# Minibinder mutations against a Wallemia VPS37 protein

The target was the VPS37 C-terminal domain-containing protein from Wallemia.

Target sequence: MTLLFQEFPELESLSRQDLEELLQSPSYLDAVYSTLPRTEALKKREELLMLSNEDLAKRNMELGETLMALRRDTQHSYDEATAAYTRWNEIEKQLKDIDHKTSTAFLTMRLKQAVSQQDDLSETIASDFISSANMDEYSDPKEQQQHIDTFVKEFKQMRKLYHKRNIWADKASHGDVIWQ

Starting binder sequence: ANIPTVLVVNFDLFKTGFQLLVALVDLDTAISNGDDREAARLARRVDRLSRKWHRLLRQARRDSREVDAIEAAADAWAERHDDDYAAERRADRS

Computed backbone of the complex, before any changes:
Amino acid sequence: MTLLFQEFPELESLSRQDLEELLQSPSYLDAVYSTLPRTEALKKREELLMLSNEDLAKRNMELGETLMALRRDTQHSYDEATAAYTRWNEIEKQLKDIDHKTSTAFLTMRLKQAVSQQDDLSETIASDFISSANMDEYSDPKEQQQHIDTFVKEFKQMRKLYHKRNIWADKASHGDVIWQ
Amino acid sequence: ANIPTVLVVNFDLFKTGFQLLVALVDLDTAISNGDDREAARLARRVDRLSRKWHRLLRQARRDSREVDAIEAAADAWAERHDDDYAAERRADRS
């Protein structure tokens, strides 16, 4: 008895006739229960929980949308970086090929110029020797022989060097030479 | 248990309490009238309703504690995620 009125103080004021009338009408009993402070407090707690769950769901959806947008932007940036890295590697390869061909072409041209200059020099030395022999007033046969021997030795060395360099120049022009 | 379940159990507790009060009043009346057969019938009804009422009371108290625990856990979870959410928003803006 005391425990029942502790749980439902509202029952202490009802007469037996009031109690019986309420038991005969389920709708009336439900209406009385719905107006109890305990019932109203529970309904209020339910409403607050529903609103809290709604708010939490909205915040989770916003975070999910933000995260999805960040993932898309990160993927796009990664794809752009990958494409730029691929392009950079292709450009670096092209630059190395151009530098190699330009450097080889320049060295080949310098080698050909040196060969041509050496050919001109040896021709000049031969012309000078022939002119000297025709205009030579030396009466000493020993000096003449020394002059001839010196020329022959120098000319042979120059023509050996010319032919060796000319072979290399021809190889360089066809890309058959490895430069170090 | 959820709050709708608690509302149903509390309604059954209220209704059973109501039935118990009527049975107690009727029992007193039957004793006063000297109607021994009716008094014995009502005494058995009071015993059944009292047992049911106490079962429902234990259930209602158990369900109330469970809802309280769920609410406390939800509040603690929301508090932690508010901090994480704010930190992520600051990092996103930098």

All structures and binding outcomes here were computed predictions, not experimental measurements.

## Step 1: Leu20 to Trp

Mutating Leu20 to Trp in binder helix 1 was predicted to strengthen binding greatly. The leucine had no consistent partner, whereas the indole lay against target Leu4. Meanwhile, binder Phe18 lost target Leu11 and Leu14, and binder Leu21 lost target Leu4. Either the new packing or the removal of an unpartnered leucine may have helped, but the contacts did not explain so large a gain. This variant became the parent.

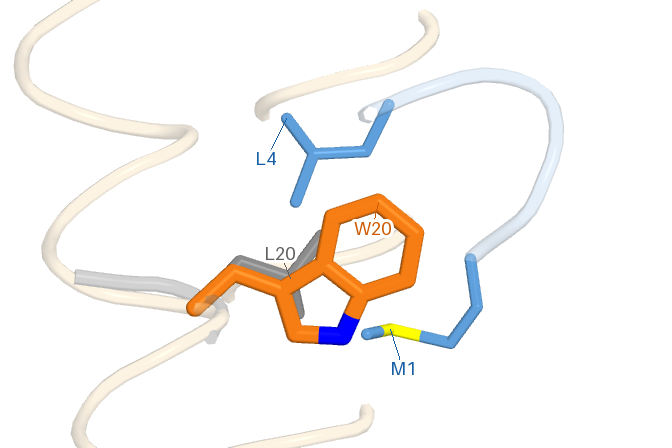
Leu20 to Trp near target Met1 and Leu4, with the old side chain gray, the new one orange and target residues blue. Each close-up shows one of several predicted models, with close polar atoms joined by dashes; the text counts only contacts that most of the models share.

## Step 2: Asp82 to Gly and Asp92 to Leu

Asp82 to Gly in a binder loop, with Asp92 to Leu in helix 3, came out ahead in the prediction. Position 82 exchanged a salt bridge with target Arg59 for a backbone hydrogen bond, and binder His81 gained one too. Unlike the unengaged Asp92, Leu92 rested against target Lys44 and Arg45, whose long aliphatic stems can accommodate a nonpolar neighbor. Neither mutation was tested alone, and both were carried forward.

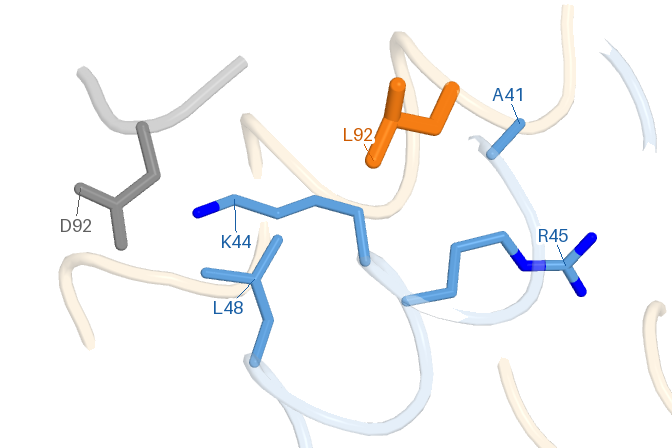
Asp92 to Leu near target Ala41, Lys44, Arg45 and Leu48, with the old binder overlaid on the new pose.

## Step 3: Phe18 to Ile and Asp84 to Pro

The calculation favored Phe18 to Ile in helix 1 combined with Asp84 to Pro in the loop. Ile18 kept target Leu11, Leu19, Leu22 and Leu23 but gave up Leu14 and Leu29, while binder Leu21 picked up target Leu4 and Leu11. Pro84 only grazed target Asp55, where the aspartate had made no lasting contact. A better fit among the leucines or a stiffer loop could have been responsible. Both mutations entered the parent.

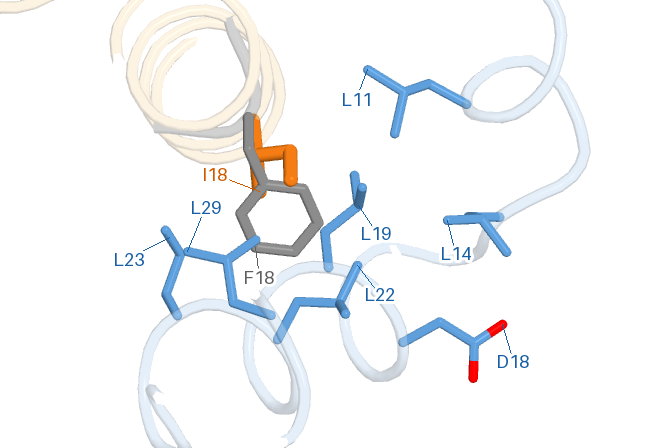
Phe18 to Ile among target Leu11, Leu14, Leu19, Leu22, Leu23 and Leu29.

## Step 4: Phe11 to Arg and Glu88 to Leu

Phe11 to Arg in helix 1 and Glu88 to Leu in helix 3 left predicted binding about the same. Arg11 traded packing against target Leu29 for a salt bridge with Asp30, keeping its contact and backbone hydrogen bond with Tyr33. Leu88 met target Leu48 as the glutamate had, and binder His81 lost its bond to target Arg59. Gains and losses may have canceled, and the parent was retained.

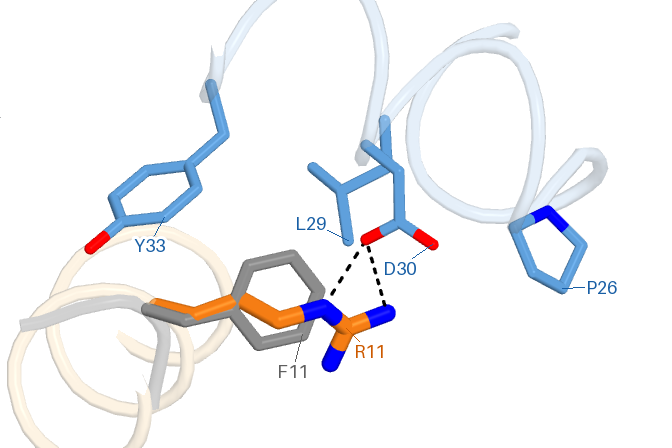
Phe11 to Arg beside target Pro26, Leu29, Asp30 and Tyr33.

## Step 5: Phe11 to Leu and Tyr85 to Arg

The predicted effect of Phe11 to Leu with Tyr85 to Arg was neutral. Leu11 held on to target Tyr33 but no longer reached Leu29. In helix 3, Arg85 preserved the tyrosine's packing against target Leu48 and Leu51 and turned its Ser52 contact into a hydrogen bond. The arginine's stem plausibly stood in for the ring. Neither mutation was kept.

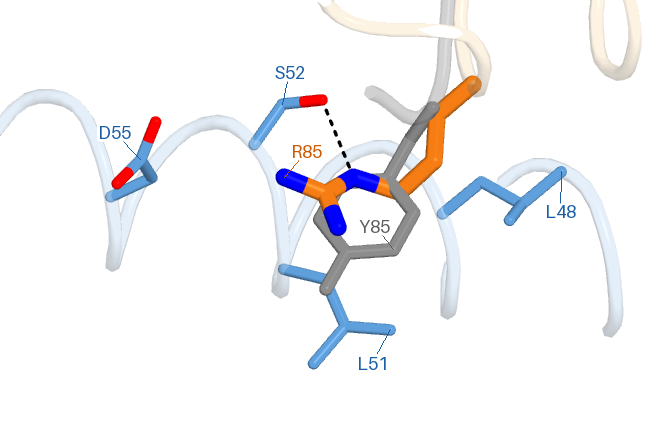
Tyr85 to Arg beside target Leu48, Leu51, Ser52 and Asp55.

## Step 6: His54 to Phe

His54 to Phe in helix 2 came out level with the parent in the prediction. The histidine had only brushed target Leu3, and the more hydrophobic phenyl ring settled against it. That contact was perhaps too peripheral to matter, and His54 stayed.

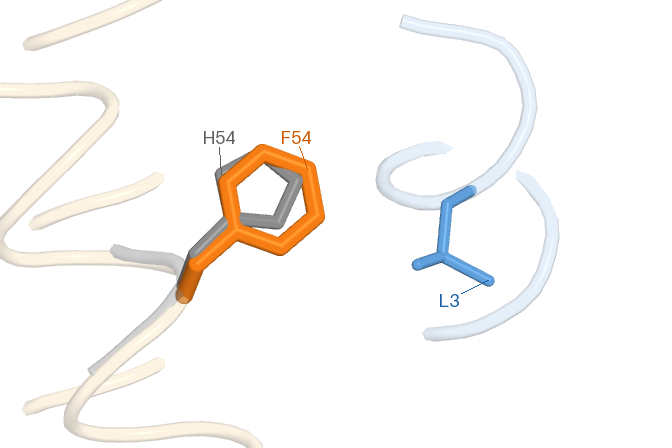
His54 to Phe next to target Leu3.

## Step 7: Trp20 to Lys and Val22 to Ala

Changing Trp20 to Lys and Val22 to Ala, both in helix 1, made little difference to computed binding. Lys20 lost the tryptophan's contacts with target Met1 and Leu4, and binder Leu21 lost target Leu4 and Leu11. Ala22 kept the valine's contact with target Leu19 and added Arg16. Unless the alanine compensated, this suggested that step 1 owed more to removing leucine than to indole packing. The parent was unchanged.

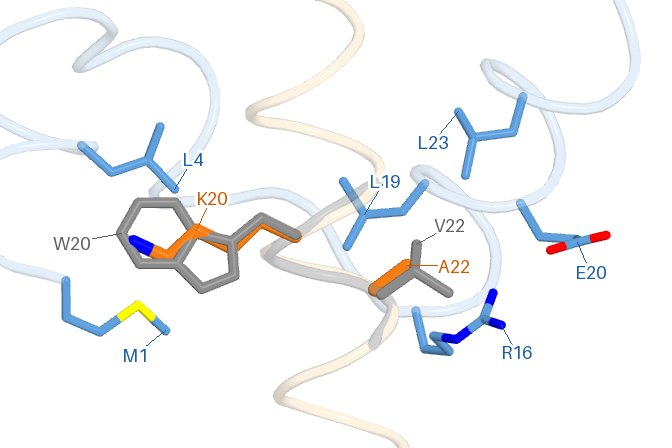
Trp20 to Lys and Val22 to Ala with target Met1, Leu4, Arg16, Leu19, Glu20 and Leu23.

## Step 8: Phe11 to Tyr and Lys15 to Arg

Phe11 to Tyr with Lys15 to Arg, a turn apart in helix 1, was neither favored nor disfavored by the calculation. Tyr11 retained the ring's contacts with target Leu29 and Tyr33 and added a hydrogen bond to Asp30. Arg15 leaned on target Leu29 just as lysine had. Competition from water may have left the extra bond worth little. Both were set aside.

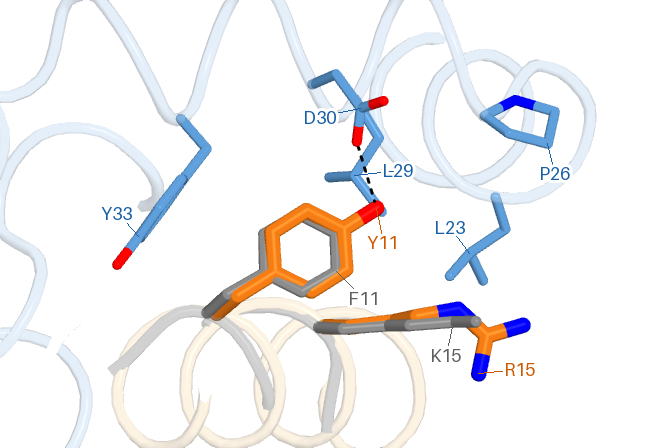
Phe11 to Tyr and Lys15 to Arg near target Leu23, Pro26, Leu29, Asp30 and Tyr33.

## Step 9: Leu13 to Lys and Lys15 to Tyr

Predicted binding held steady after the helix 1 mutations Leu13 to Lys and Lys15 to Tyr. Lys13 kept the leucine's contact with target Phe8 and formed a salt bridge with Glu7, but it also approached the positive target Arg38, so attraction and repulsion may have balanced. Position 15 extended from target Leu29 to Leu23 as well. Neither mutation was adopted.

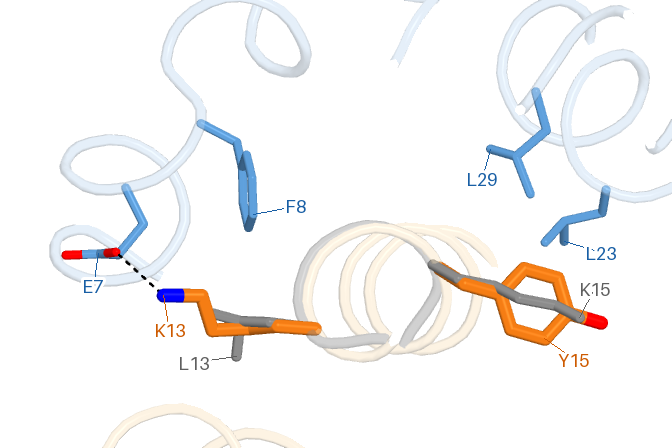
Leu13 to Lys and Lys15 to Tyr near target Glu7, Phe8, Leu23 and Leu29.

## Step 10: Phe11 to Tyr and Tyr85 to Gly

Pairing Phe11 to Tyr with Tyr85 to Gly produced no clear predicted change. Tyr11 again added a hydrogen bond to target Asp30, while Gly85 gave up the packing against target Leu48, Leu51 and Ser52. Binder Leu92 gained target Leu48 as binder Glu88 lost it. The ring at position 85 appeared dispensable, although Tyr11 could have masked a cost. The parent stood.

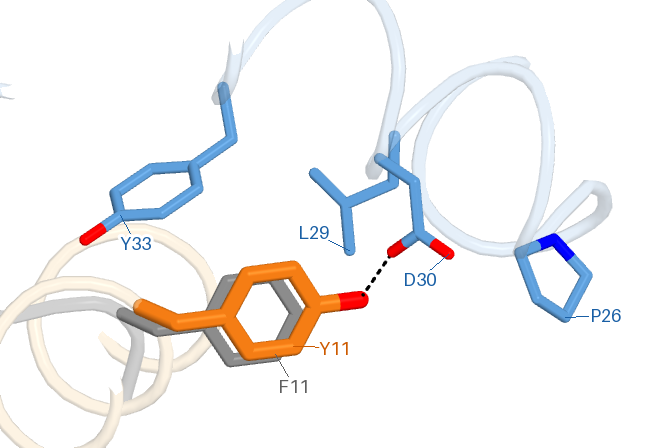
Phe11 to Tyr with target Pro26, Leu29, Asp30 and Tyr33.

## Step 11: Ile18 to Ser and Glu71 to Met

Ile18 to Ser in helix 1, together with Glu71 to Met in helix 2, was predicted to weaken binding. Where isoleucine had touched target Leu11, Leu19, Leu22 and Leu23, the small polar serine reached only Leu23. Met71 lay against target Arg45 but could not replace the glutamate's salt bridge. An underfilled hydrophobic patch, the lost charge pair or both could explain the decline. The pair was dropped.

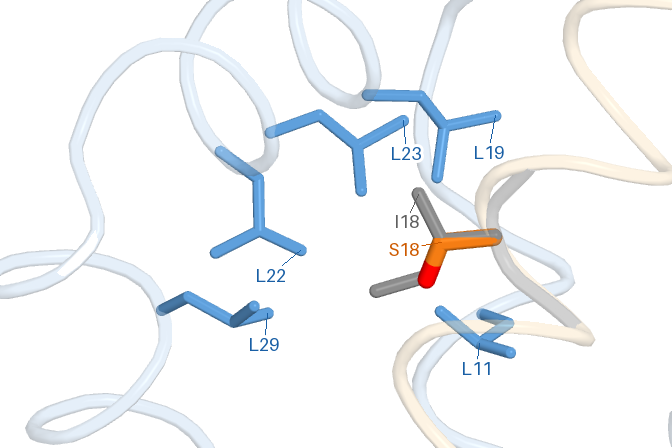
Ile18 to Ser among target Leu11, Leu19, Leu22, Leu23 and Leu29.

## Step 12: Tyr85 to Ala

On its own, Tyr85 to Ala roughly matched the parent in the calculation. Alanine lost the contacts with target Leu48, Leu51 and Ser52, and hydrogen bonds from binder His81 and Asp83 also disappeared. Binder Glu71 and Leu92 gained target Leu49 and Leu48, respectively, perhaps making up the difference. The tyrosine thus seemed unnecessary, though it remained in the parent.

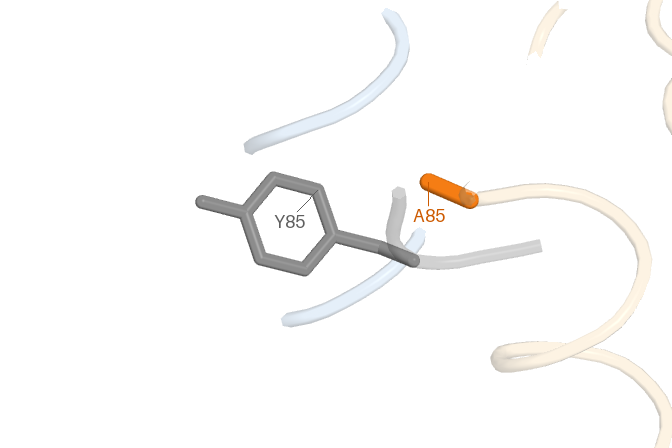
Tyr85 to Ala, with the old binder overlaid on the new pose and no target residue near enough to draw.

## Step 13: Leu13 to Glu

Leu13 to Glu had no appreciable effect on modelled binding. Glu13 still touched target Phe8, and it formed a salt bridge with Arg38 while sitting close to the negative Glu7. This mirrored the lysine in step 9: between opposite target charges, either sign probably met both attraction and repulsion. Leu13 was retained.

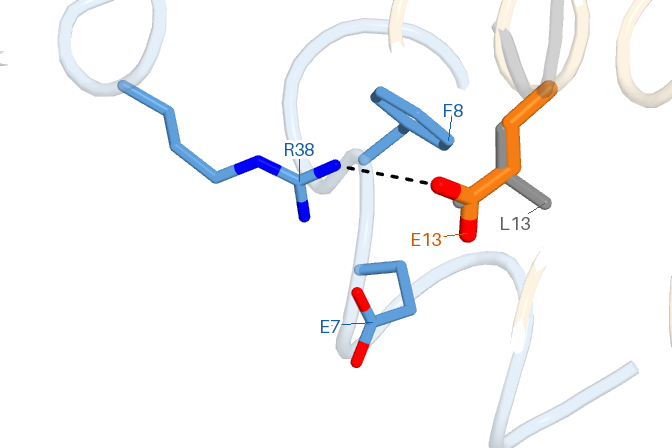
Leu13 to Glu beside target Glu7, Phe8 and Arg38.

## Step 14: Ile3 to Phe and Leu92 to Phe

Ile3 to Phe in helix 1 and Leu92 to Phe in helix 3 came out about even in the prediction. Phe3 covered target Leu42, Arg45 and Glu46 as isoleucine had. Phe92 kept target Lys44 and Arg45 and exchanged Ala41 for Leu48. The aliphatic side chains apparently served this target helix just as well, and they stayed.

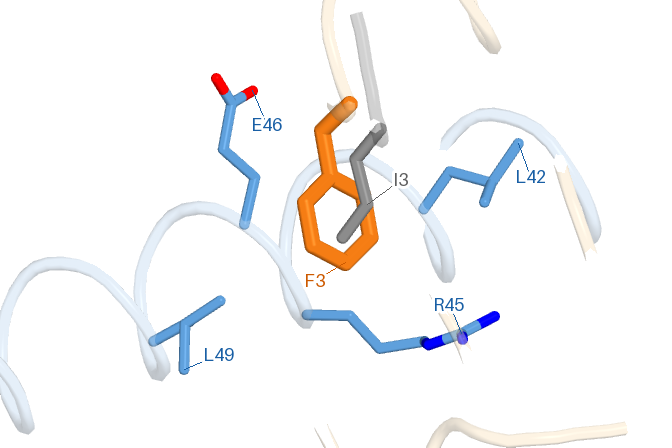
Ile3 to Phe near target Leu42, Arg45, Glu46 and Leu49.

## Step 15: Leu7 to Met

The calculation was indifferent to Leu7 to Met in helix 1. Methionine preserved the backbone hydrogen bond to target Tyr33 and the packing against Leu42, but lost Thr39 and Lys43. Those lost contacts presumably contributed little. The mutation was not carried forward.

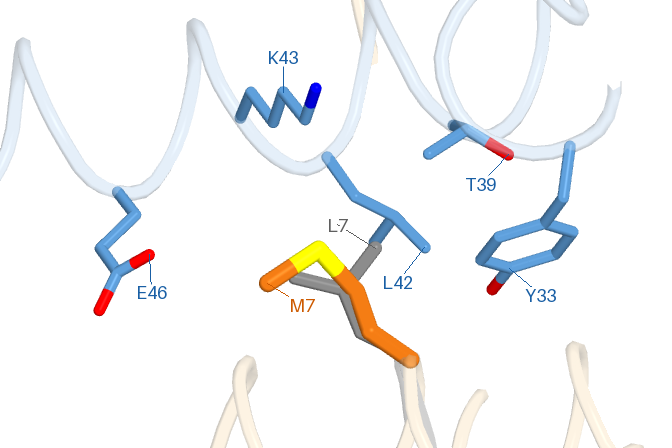
Leu7 to Met with target Tyr33, Thr39, Leu42, Lys43 and Glu46.

## Step 16: Phe11 to Tyr and Asp47 to Asn

Phe11 to Tyr with Asp47 to Asn left expected binding essentially unchanged. Position 47 in helix 2 had no stable target contact in either form. Tyr11 once more added a hydrogen bond to target Asp30 while keeping Leu29 and Tyr33, supporting the inference that this bond offered little. The parent was kept.

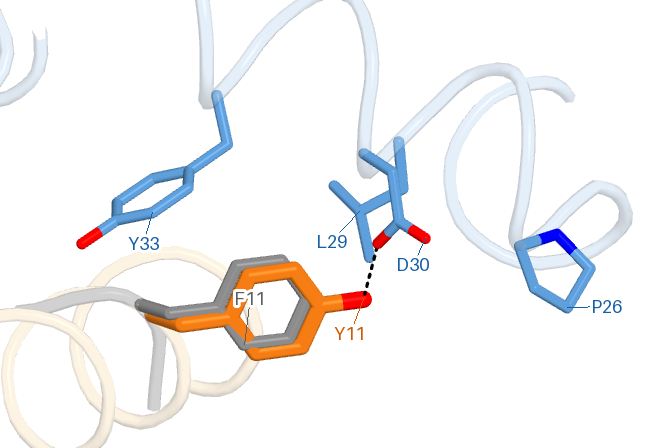
Phe11 to Tyr alongside target Pro26, Leu29, Asp30 and Tyr33.

## The final design and what the predictions favored

The best design was the parent from step 3, carrying Phe18 to Ile, Leu20 to Trp, Asp82 to Gly, Asp84 to Pro and Asp92 to Leu. It came out far ahead of the start in the prediction, with a confidently modelled interface.

Final binder sequence: ANIPTVLVVNFDLFKTGIQWLVALVDLDTAISNGDDREAARLARRVDRLSRKWHRLLRQARRDSREVDAIEAAADAWAERHGDPYAAERRALRS

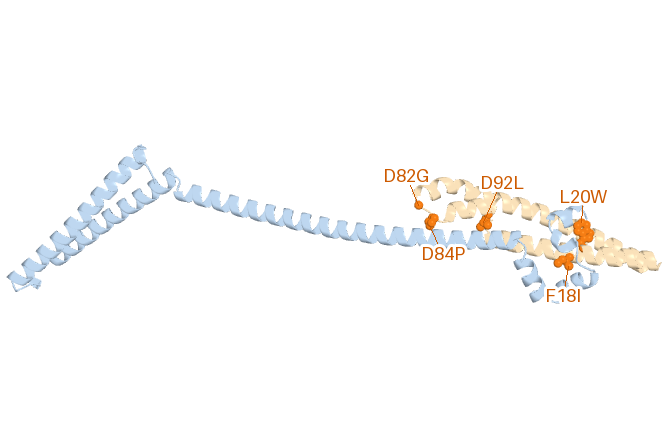
The whole final complex, with the target pale blue, the binder pale orange and side chains differing from the start as orange spheres.

The predictions favored a hydrophobic face on binder helix 1, with Phe14, Ile18 and Leu21 against the target's leucine-rich surface and positions 7 and 11 bonded through their backbones to target Tyr33. Binder Trp53 and Leu57 covered target Leu3. Salt bridges joined binder Asp26 to target Arg16, binder Arg61 to target Glu7, and binder Asp68 and Glu71 to target Arg45. Most of these positions were never varied, so their importance was inferred from contacts.

The clearest preference was for tryptophan over leucine at binder position 20, although lysine was tolerated alongside Ala22. Paired mutations favored a branched nonpolar residue at 18 with proline at 84, and glycine at 82 with a hydrophobic residue at 92. The combination to avoid was a small polar residue at 18 with loss of the acid at 71. Binder positions 11, 13 and 85 accepted varied chemistry, and extra hydrogen bonds or salt bridges there brought no predicted advantage.